The target was an acetyltransferase from a Flavobacteriales bacterium.

Target sequence: MICKIYRNIFKIKDKFLSNIRILHLKMKYPNIEIIGTTYIARNCEIVCVDGGKMILKNAHINYGSFVFCANGAELIIDSAYIGMNSVVVALEKIHIKPNCEIAEMVVIRDQDHQHNLSGIPIKEQGFNSNPIIINENVWIGAKATILKGVEITANSVVGANAVVTKSIIKPSVVAGTPAKEIIKKIK

Starting nanobody (VHH), numbered sequentially along the chain: EVQLQASGGGLVQPGGSLRLSCAASGITVSRSLMSWYRQAPGKQREVVATITPAGITLYQDSVEGRFTISRDMAKNTVYLQMNSLKPEDTAVYFCNAETARGGAASYWGQGTQVTVSS

Folding the sequences together gives this model.
């Protein structure tokens, strides 16, 4: 009984602190729209600058996650769970659609550094970006990486530690580095 | 504490059927990624069937049309109905649950032996 009472008190405190964090984000970043039952855990860094637009709708962003939107990009997280210490960085467009479960330490980036100019350091070459779309009911396992330009079809599963370099165009389970289909949906 | 108890293995003739069960406690099967894996002697453990929280079923090519993954939410149990069994289906079968939340991401049940031989 005492342990259950303790857990309930911590839940109330956590929700209250999340609401305070949401208020602060709305005041600090006018281009962040936070809608509905969104929860933001402690130690998250959520940033929307340089003309970016961010929509967090019914989102659950867990401890230590970095969510960043800039360069005129659009970042939408809709009714999805983002696990602990995950990284979501949009410089063009990232859309995470409803009922996605994204586990801990996942990286979703719609950009990489340019490296095709000879004689110029990579850090000075800028970025190439392409949109990422994660459709409904997608499961992304711990420590997976989603690269620029990837669209993941609804109801797909990305295995832990997978590196997704190409779009998943039919519901499937993908795994590995680079990720490849290992089983497929029967309907 | 999460516990997965797999059962239903046995010896069966080619063409026969078996139904594996995985009773779960400490997690809710409808909110977890539930999978059956198998491991034949000397081979790596491989995923055979997966059911997502949304109820979408996914199967390895070699078992498609013969195996059916399902769940009973009232009993908090996942099943694998195995029909038209072949000798190459011989393996130890494991139930797996994955959650996206909390500290532990993956839980395994004890294996249950399935042997298909004439």
């Amino acid at each position: 009984m005492i342990c259950k009472i303790y857990r309930n008190i911590f839940k109330i405190k956590d929700k209250f602190l999340s609401n305070i964090r949401i208020l602060h984000l709305k005041m600090k970043y006018p281009n962040i729209e936070i809608i509905g039952t969104t929860y933001i855990a402690r130690n998250c860094e959520i940033v929307c600058v340089d003309g970016g637009k961010m929509i967090l709708k019914n989102a659950h962003i867990n401890y230590g996650s970095f969510v960043f939107c800039a360069n005129g990009a659009e970042l939408i997280i809709d009714s999805a769970y983002i696990g602990m210490n995950s990284v979501v960085v949009a410089l063009e467009k990232i859309h995470i659609k409803p009922n996605c479960e994204i586990a801990e330490m996942v990286v979703i980036r719609d950009q990489d550094h340019q490296h095709n100019l000879s004689g110029i350091p990579i850090k000075e070459q800028g970025f190439n970006s392409n949109p990422i779309i994660i459709n409904e009911n997608v499961w992304i396992g711990a420590k997976a990486t989603i690269l620029k330009g990837v669209e993941i079809t609804a109801n797909s599963v990305v295995g832990a530690n997978a590196v997704v370099t190409k779009s998943i165009i039919k519901p499937s389970v993908v795994a590995g580095t680079p990720a490849k289909e290992i089983i497929k949906k029967i309907k | 504490e999460v516990q997965l108890q797999a059962s239903g293995g046995g010896l069966v003739q080619p063409g026969g059927s078996l139904r594996l069960s995985c009773a779960a406690s400490g997690i809710t099967v409808s909110r977890s990624l539930m999978s059956w894996y198998r491991q034949a002697p000397g081979k790596q453990r491989e995923v055979v069937a997966t059911i997502t929280p949304a109820g979408i079923t996914l199967y390895q090519d070699s078992v498609e049309g013969r195996f059916t993954i399902s769940r009973d939410m009232a009993k908090n149990t996942v099943y694998l109905q195995m029909n038209s069994l072949k000798p190459e289906d011989t393996a130890v079968y494991f139930c797996n649950a994955e959650t996206a939340r909390g500290g532990a991401a993956s839980y395994w049940g004890q294996g249950t032996q399935v042997t298909v031989s004439s």

All structures and binding outcomes described here were computed by structure prediction, and none was measured.

## Variant 1: L58R

The CDR2 substitution L58R scored below the starting nanobody, which served as the parent until a variant outperformed it. Arginine put a long, positively charged side chain in place of a compact hydrophobic one. Neither sequence could be placed reliably on the target, so the decline could not be traced to a contact.

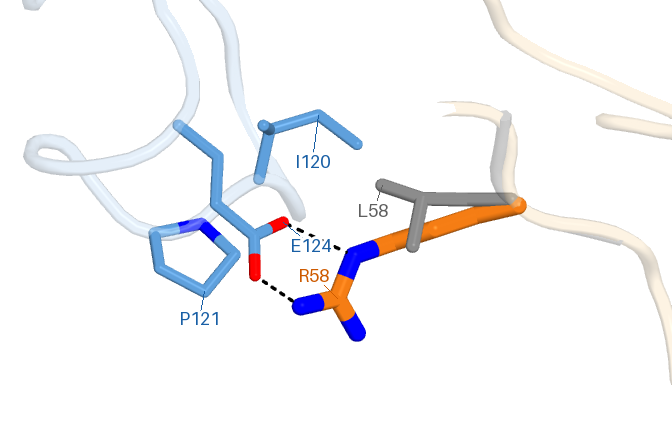
Binder substitution L58R, with the old binder superposed on the new pose, the old side chain in gray, the new one in orange and target I120, P121 and E124 in blue. Each close-up shows one of several predicted models, with close polar atoms joined by dashes; the text follows the consensus of the predictions, so the two can differ.

## Variant 2: L33M/I56T/Y59H

Combining L33M in CDR1 with I56T and Y59H in CDR2 had a negative predicted effect. Position 33 became more flexible, and positions 56 and 59 more polar. The binding mode remained uncertain, and the three effects could not be separated.

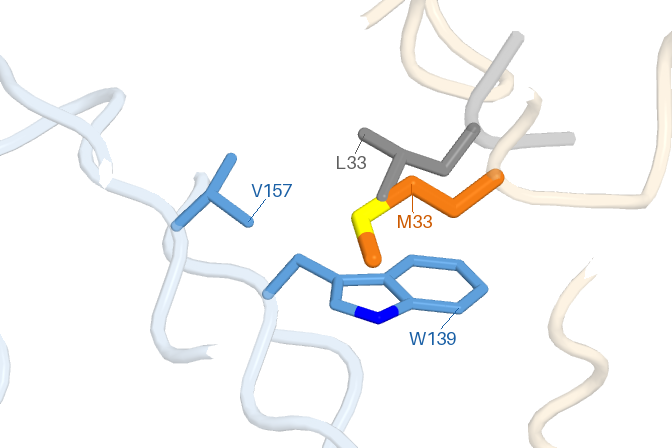
Binder substitution L33M with target W139 and V157.

## Variant 3: R101I

R101I, in CDR3, underperformed in silico. It exchanged a positive charge for a branched hydrocarbon, but the models were too uncertain to show what either side chain touched.

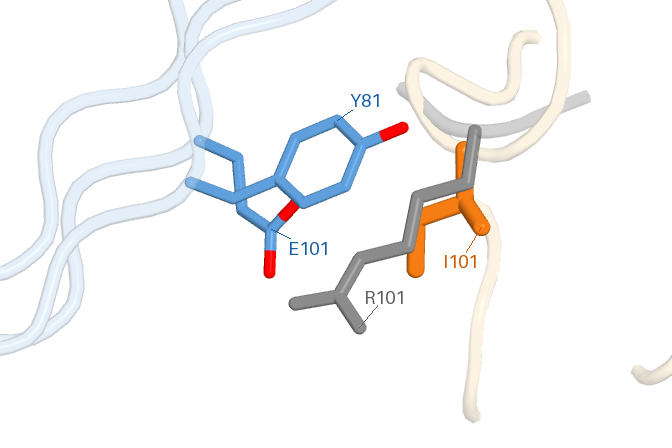
Binder substitution R101I with target Y81 and E101.

## Variant 4: G102F

For G102F, also in CDR3, the predicted effect was negative. Replacing glycine with phenylalanine added bulk and restricted the backbone. Without a dependable model of the complex, neither change could be identified as the cause.

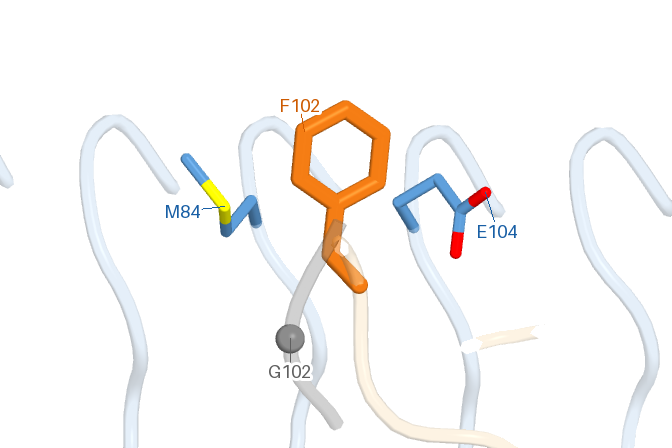
Binder substitution G102F with target M84 and E104.

## Variant 5: L58I/Y59F/R101W

L58I/Y59F/R101W was expected to reduce affinity. In CDR2 it moved a side-chain branch closer to the backbone and removed a hydroxyl, and in CDR3 it replaced a charge with a large aromatic ring. This more hydrophobic surface still gave no well-defined binding mode.

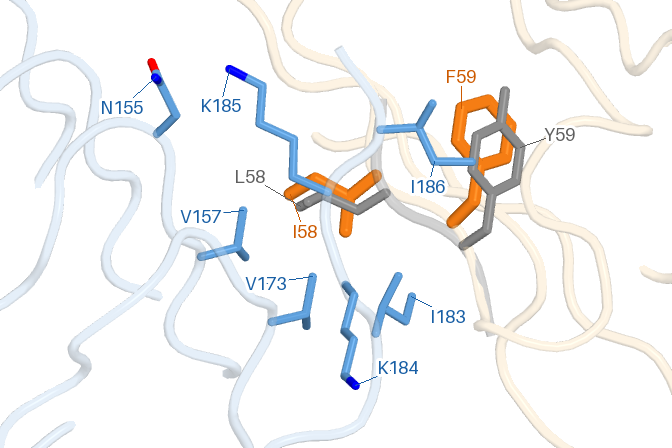
Binder substitutions L58I and Y59F with target N155, V157, V173 and I183 through I186.

## Variant 6: L33N/L58S/A100F

The variant L33N/L58S/A100F scored below the parent. Leucines in CDR1 and CDR2 gave way to small polar residues, while CDR3 gained an aromatic ring. Its placement on the target was unresolved, leaving no structural explanation.

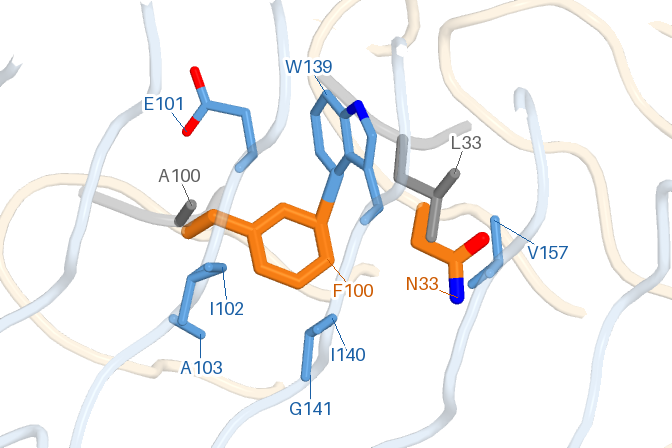
Binder substitutions L33N and A100F with target E101, A103, W139 and V157.

## Variant 7: L33M/Y59E

L33M/Y59E scored about level with the parent and was not retained. Methionine kept position 33 hydrophobic, whereas glutamate made position 59 acidic. Because both complexes were poorly defined, the tie said little about what these positions would tolerate within an interface.

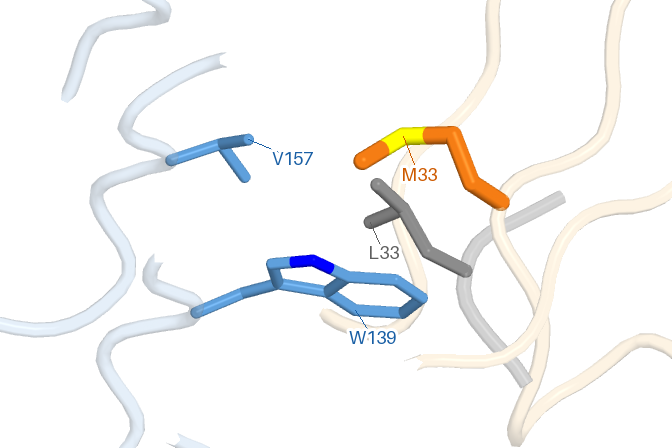
Binder substitution L33M with target W139 and V157.

## Variant 8: L33Y/E98Y/R101I

With L33Y in CDR1 and E98Y and R101I in CDR3, the nanobody underperformed in silico. It gained two aromatic rings and lost one charge of each sign, but no trustworthy contacts emerged to account for the result.

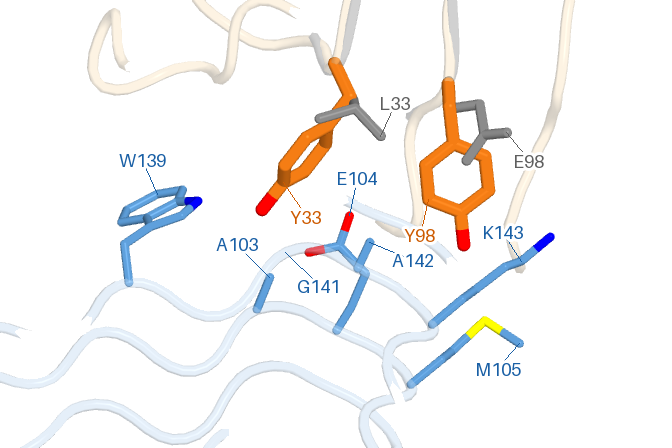
Binder substitutions L33Y and E98Y, with the old binder superposed on the new pose, shown with target E104, M105, W139 and K143.

## Variant 9: R101D

The CDR3 charge reversal R101D had a negative predicted effect. Every variant that removed binder R101 had now fallen below the parent, which suggested that the arginine was useful, although the uncertain models could not show why. The starting sequence remained the parent.

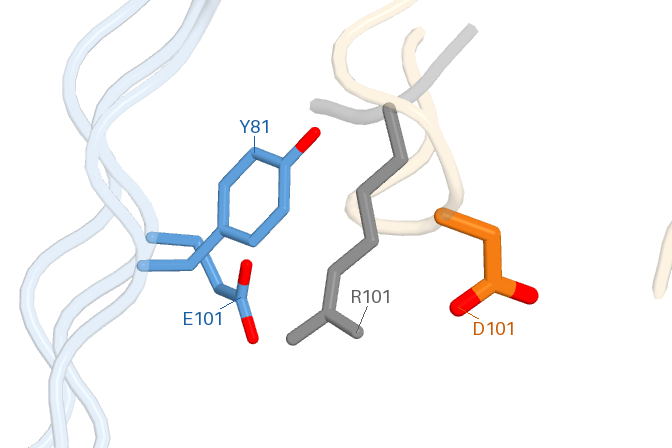
Binder substitution R101D with target Y81 and E101.

## Variant 10: I56V/A104S

I56V in CDR2, together with A104S in CDR3, outperformed the parent in silico and replaced it. The nanobody now adopted a credible position on the target. Binder V56, one carbon smaller than isoleucine, rested against target N155 and K185. Binder S104 lay against target E104 and hydrogen-bonded to it through both backbone and side chain.

A serine hydroxyl is a good donor for a carboxylate, and alanine has no equivalent, so this bond may have helped to anchor CDR3. Neither substitution was tested alone, however, and the gain belonged to the pair.

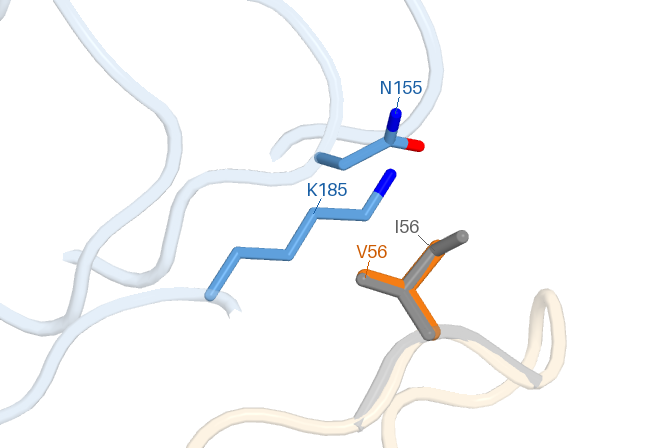
Binder substitution I56V with target N155 and K185.

## Variant 11: L58F

L58F, in CDR2, was expected to enhance affinity by a large margin and was carried forward. Binder L58 had occupied a patch formed by target V157, P171, S172, V173, I183, K184 and K185. Phenylalanine kept these contacts except the one with V157, and binder Q60 also lost its contact with target I183.

The gain therefore did not come from reaching more residues. More plausibly, the broad, rigid ring fitted better against the proline, valine and isoleucine and the hydrocarbon portions of the lysines.

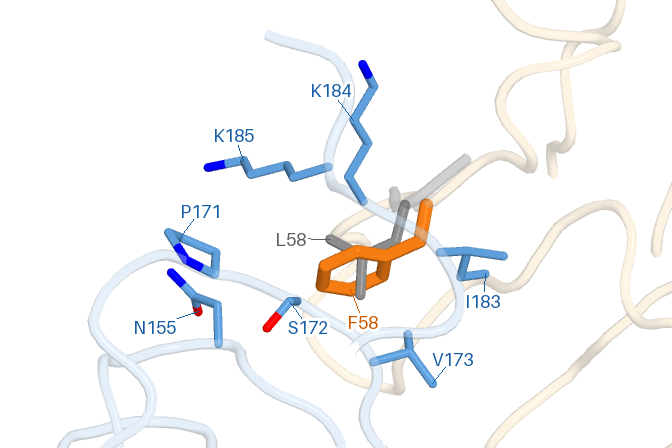
Binder substitution L58F with target P171, S172, V173, I183, K184 and K185.

## Variant 12: T57A/G102P/G103R

The predicted effect of T57A in CDR2 with G102P and G103R in CDR3 was positive, and this variant became the parent. Binder position 57 only grazed target K185 and I186, whether as threonine or alanine. Binder G102 had made marginal contact with target Y81, whereas P102 formed a backbone hydrogen bond to it. Binder G103 had brushed target M84 and E104, and R103 settled against M84.

Replacing consecutive glycines may have stiffened CDR3, and the long aliphatic stem of arginine suits a methionine neighbor. The individual contributions were not isolated.

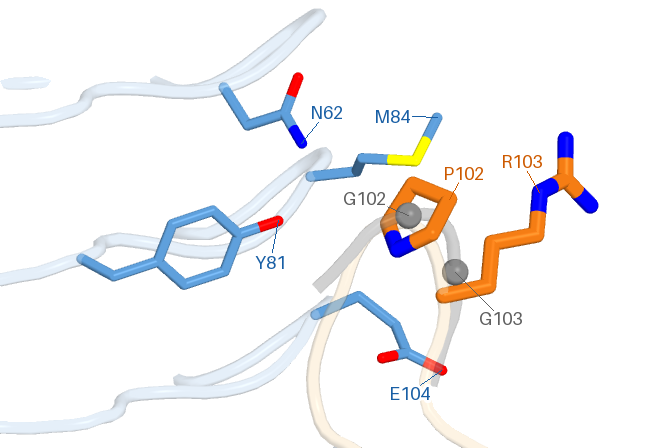
Binder substitutions G102P and G103R with target N62, Y81, M84 and E104.

## Variant 13: F58W

F58W scored far below the parent. Binder F58 had sat against target P171 through V173 and I183 through K185, but with tryptophan the nanobody could no longer be positioned reliably. The larger indole probably did not fit a site that accommodated leucine and favored phenylalanine, although no specific clash was established.

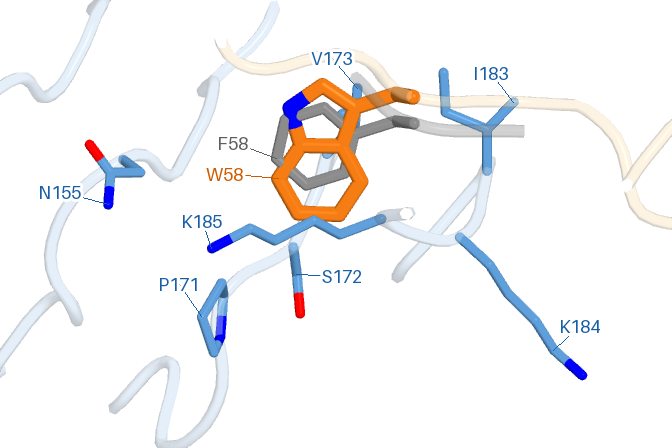
Binder substitution F58W with target P171, S172, V173, I183, K184 and K185.

## Variant 14: Y59F

The predicted effect of Y59F was essentially neutral, and the parent kept its tyrosine. Both residues at this CDR2 position formed a main-chain hydrogen bond with the backbone of target K184, a strand residue, and both lay against target I186. Neither interaction required the hydroxyl, which probably explained why its removal mattered so little.

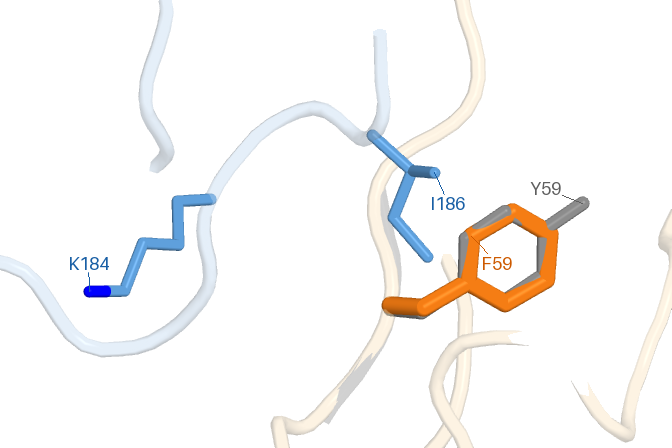
Binder substitution Y59F with target K184 and I186.

## Variant 15: V56Q/F58Y

The CDR2 pair V56Q/F58Y underperformed in silico. Binder Q56 kept the contact that valine had made with target N155 but lost the one with K185. Binder Y58 gained a hydrogen bond to the backbone of target N155 and stayed against P171, S172, V173 and I183, while losing K184 and K185.

The new bond may have shifted the ring at the expense of packing along the target lysines. Either polar substitution, or both, could have caused the decline.

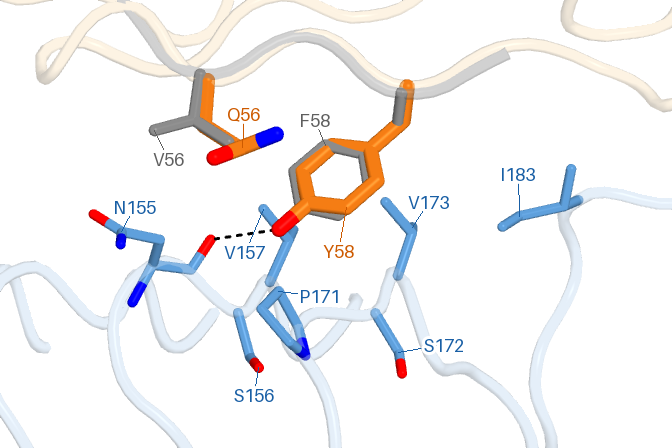
Binder substitutions V56Q and F58Y with target N155, P171, S172, V173 and I183.

## Variant 16: A100Q/P102G/R103G

A100Q/P102G/R103G, which restored both CDR3 glycines, was expected to reduce affinity. Binder A100 had nestled against target E101 and W139. Q100 retained W139, reached target A103, and hydrogen-bonded to the backbones of target E101 and A103. Binder G102 preserved the backbone bond to target Y81, so that bond did not require proline. Binder G103 only skimmed target M84 and E104, in place of the firmer contact between arginine and M84. Elsewhere, framework D61 lost its salt bridge to target K184.

A looser loop and the lost interactions may have outweighed the new hydrogen bonds, but no single substitution could be held responsible.

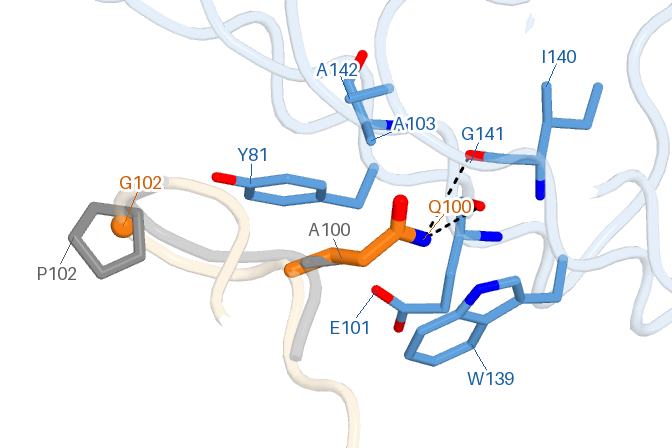
Binder substitutions A100Q and P102G with target Y81, E101, A103 and W139.

## Variant 17: S32Y/L33N/R103Y

S32Y and L33N in CDR1, combined with R103Y in CDR3, had a strongly negative predicted effect. Binder S32 had lightly touched target W139, whereas Y32 found no consistent partner. Binder L33 had spanned target W139 and V157, but N33 contacted only W139. Binder Y103 gave up the contact with target M84 and merely grazed target E104.

The added rings thus found little to bind, and a polar amide was probably a poor replacement for leucine on a hydrophobic surface. How the loss was shared among the three was unknown.

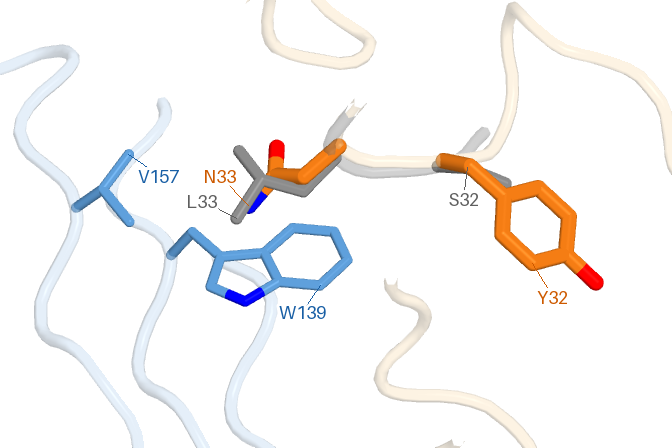
Binder substitutions S32Y and L33N with target W139 and V157.

## Variant 18: S104Q

S104Q, in CDR3, scored below the parent. Glutamine preserved the backbone hydrogen bond to target E104 but lost the side-chain bond that serine had made to it. It extended instead to target G141 and A142 and hydrogen-bonded to the A142 backbone. The short hydroxyl link to the carboxylate appeared to be worth more than these contacts from a longer, more flexible side chain.

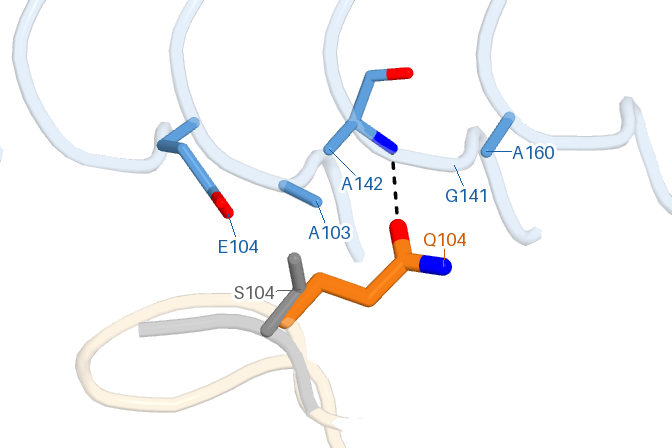
Binder substitution S104Q with target E104, G141 and A142.

## Final design and target preferences

Variant 12 was the best design overall, carrying I56V/T57A/L58F/G102P/G103R/A104S. It scored far above the starting nanobody, and its interface was predicted with confidence.

Final sequence: EVQLQASGGGLVQPGGSLRLSCAASGITVSRSLMSWYRQAPGKQREVVATITPAGVAFYQDSVEGRFTISRDMAKNTVYLQMNSLKPEDTAVYFCNAETARPRSASYWGQGTQVTVSS

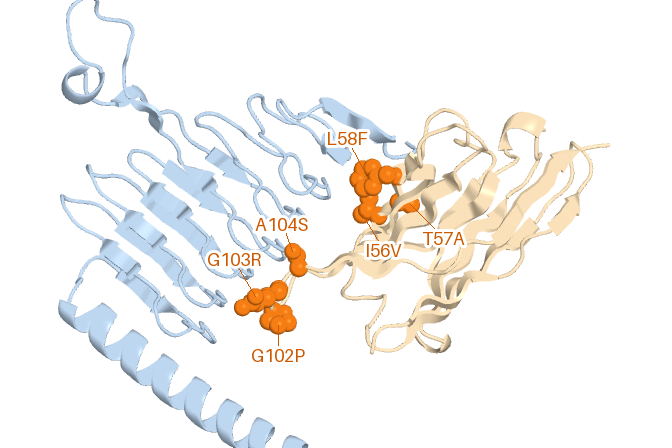
The final complex, with the target in pale blue, the binder in pale orange and side chains that differ from the start as orange spheres.

The predictions favored a phenyl ring at binder position 58, against target P171 through V173 and I183 through K185. This was the clearest gain from a single substitution. Around it, binder V56 offered a small hydrophobic side chain to target N155 and K185, and either tyrosine or phenylalanine served at position 59, where the backbone paired with target K184. The framework supported this region, with V47 against target I183, E64 against I186, and D61 in a salt bridge with K184.

Target W139 was met by the nonpolar binder residues L33, P53 and A100, with L33 also reaching target V157. In CDR3, the models favored keeping R101, which lay against target Y81 and formed a salt bridge with target E101. They also favored a short hydrogen-bond donor, serine, at position 104 opposite target E104. Binder P102 and R103, near target Y81 and M84, were preferred to glycines, although only in combination with other changes.

The predictions argued against tryptophan at binder position 58, glutamine at 104 and removal of the arginine at 101, the last tested only while the binding mode was uncertain. With less certainty, they also disfavored more polar residues at 33, 56 and 58. Additional hydrogen bonds did not improve the modelled outcome when they came at the cost of existing packing or of the serine bond to target E104.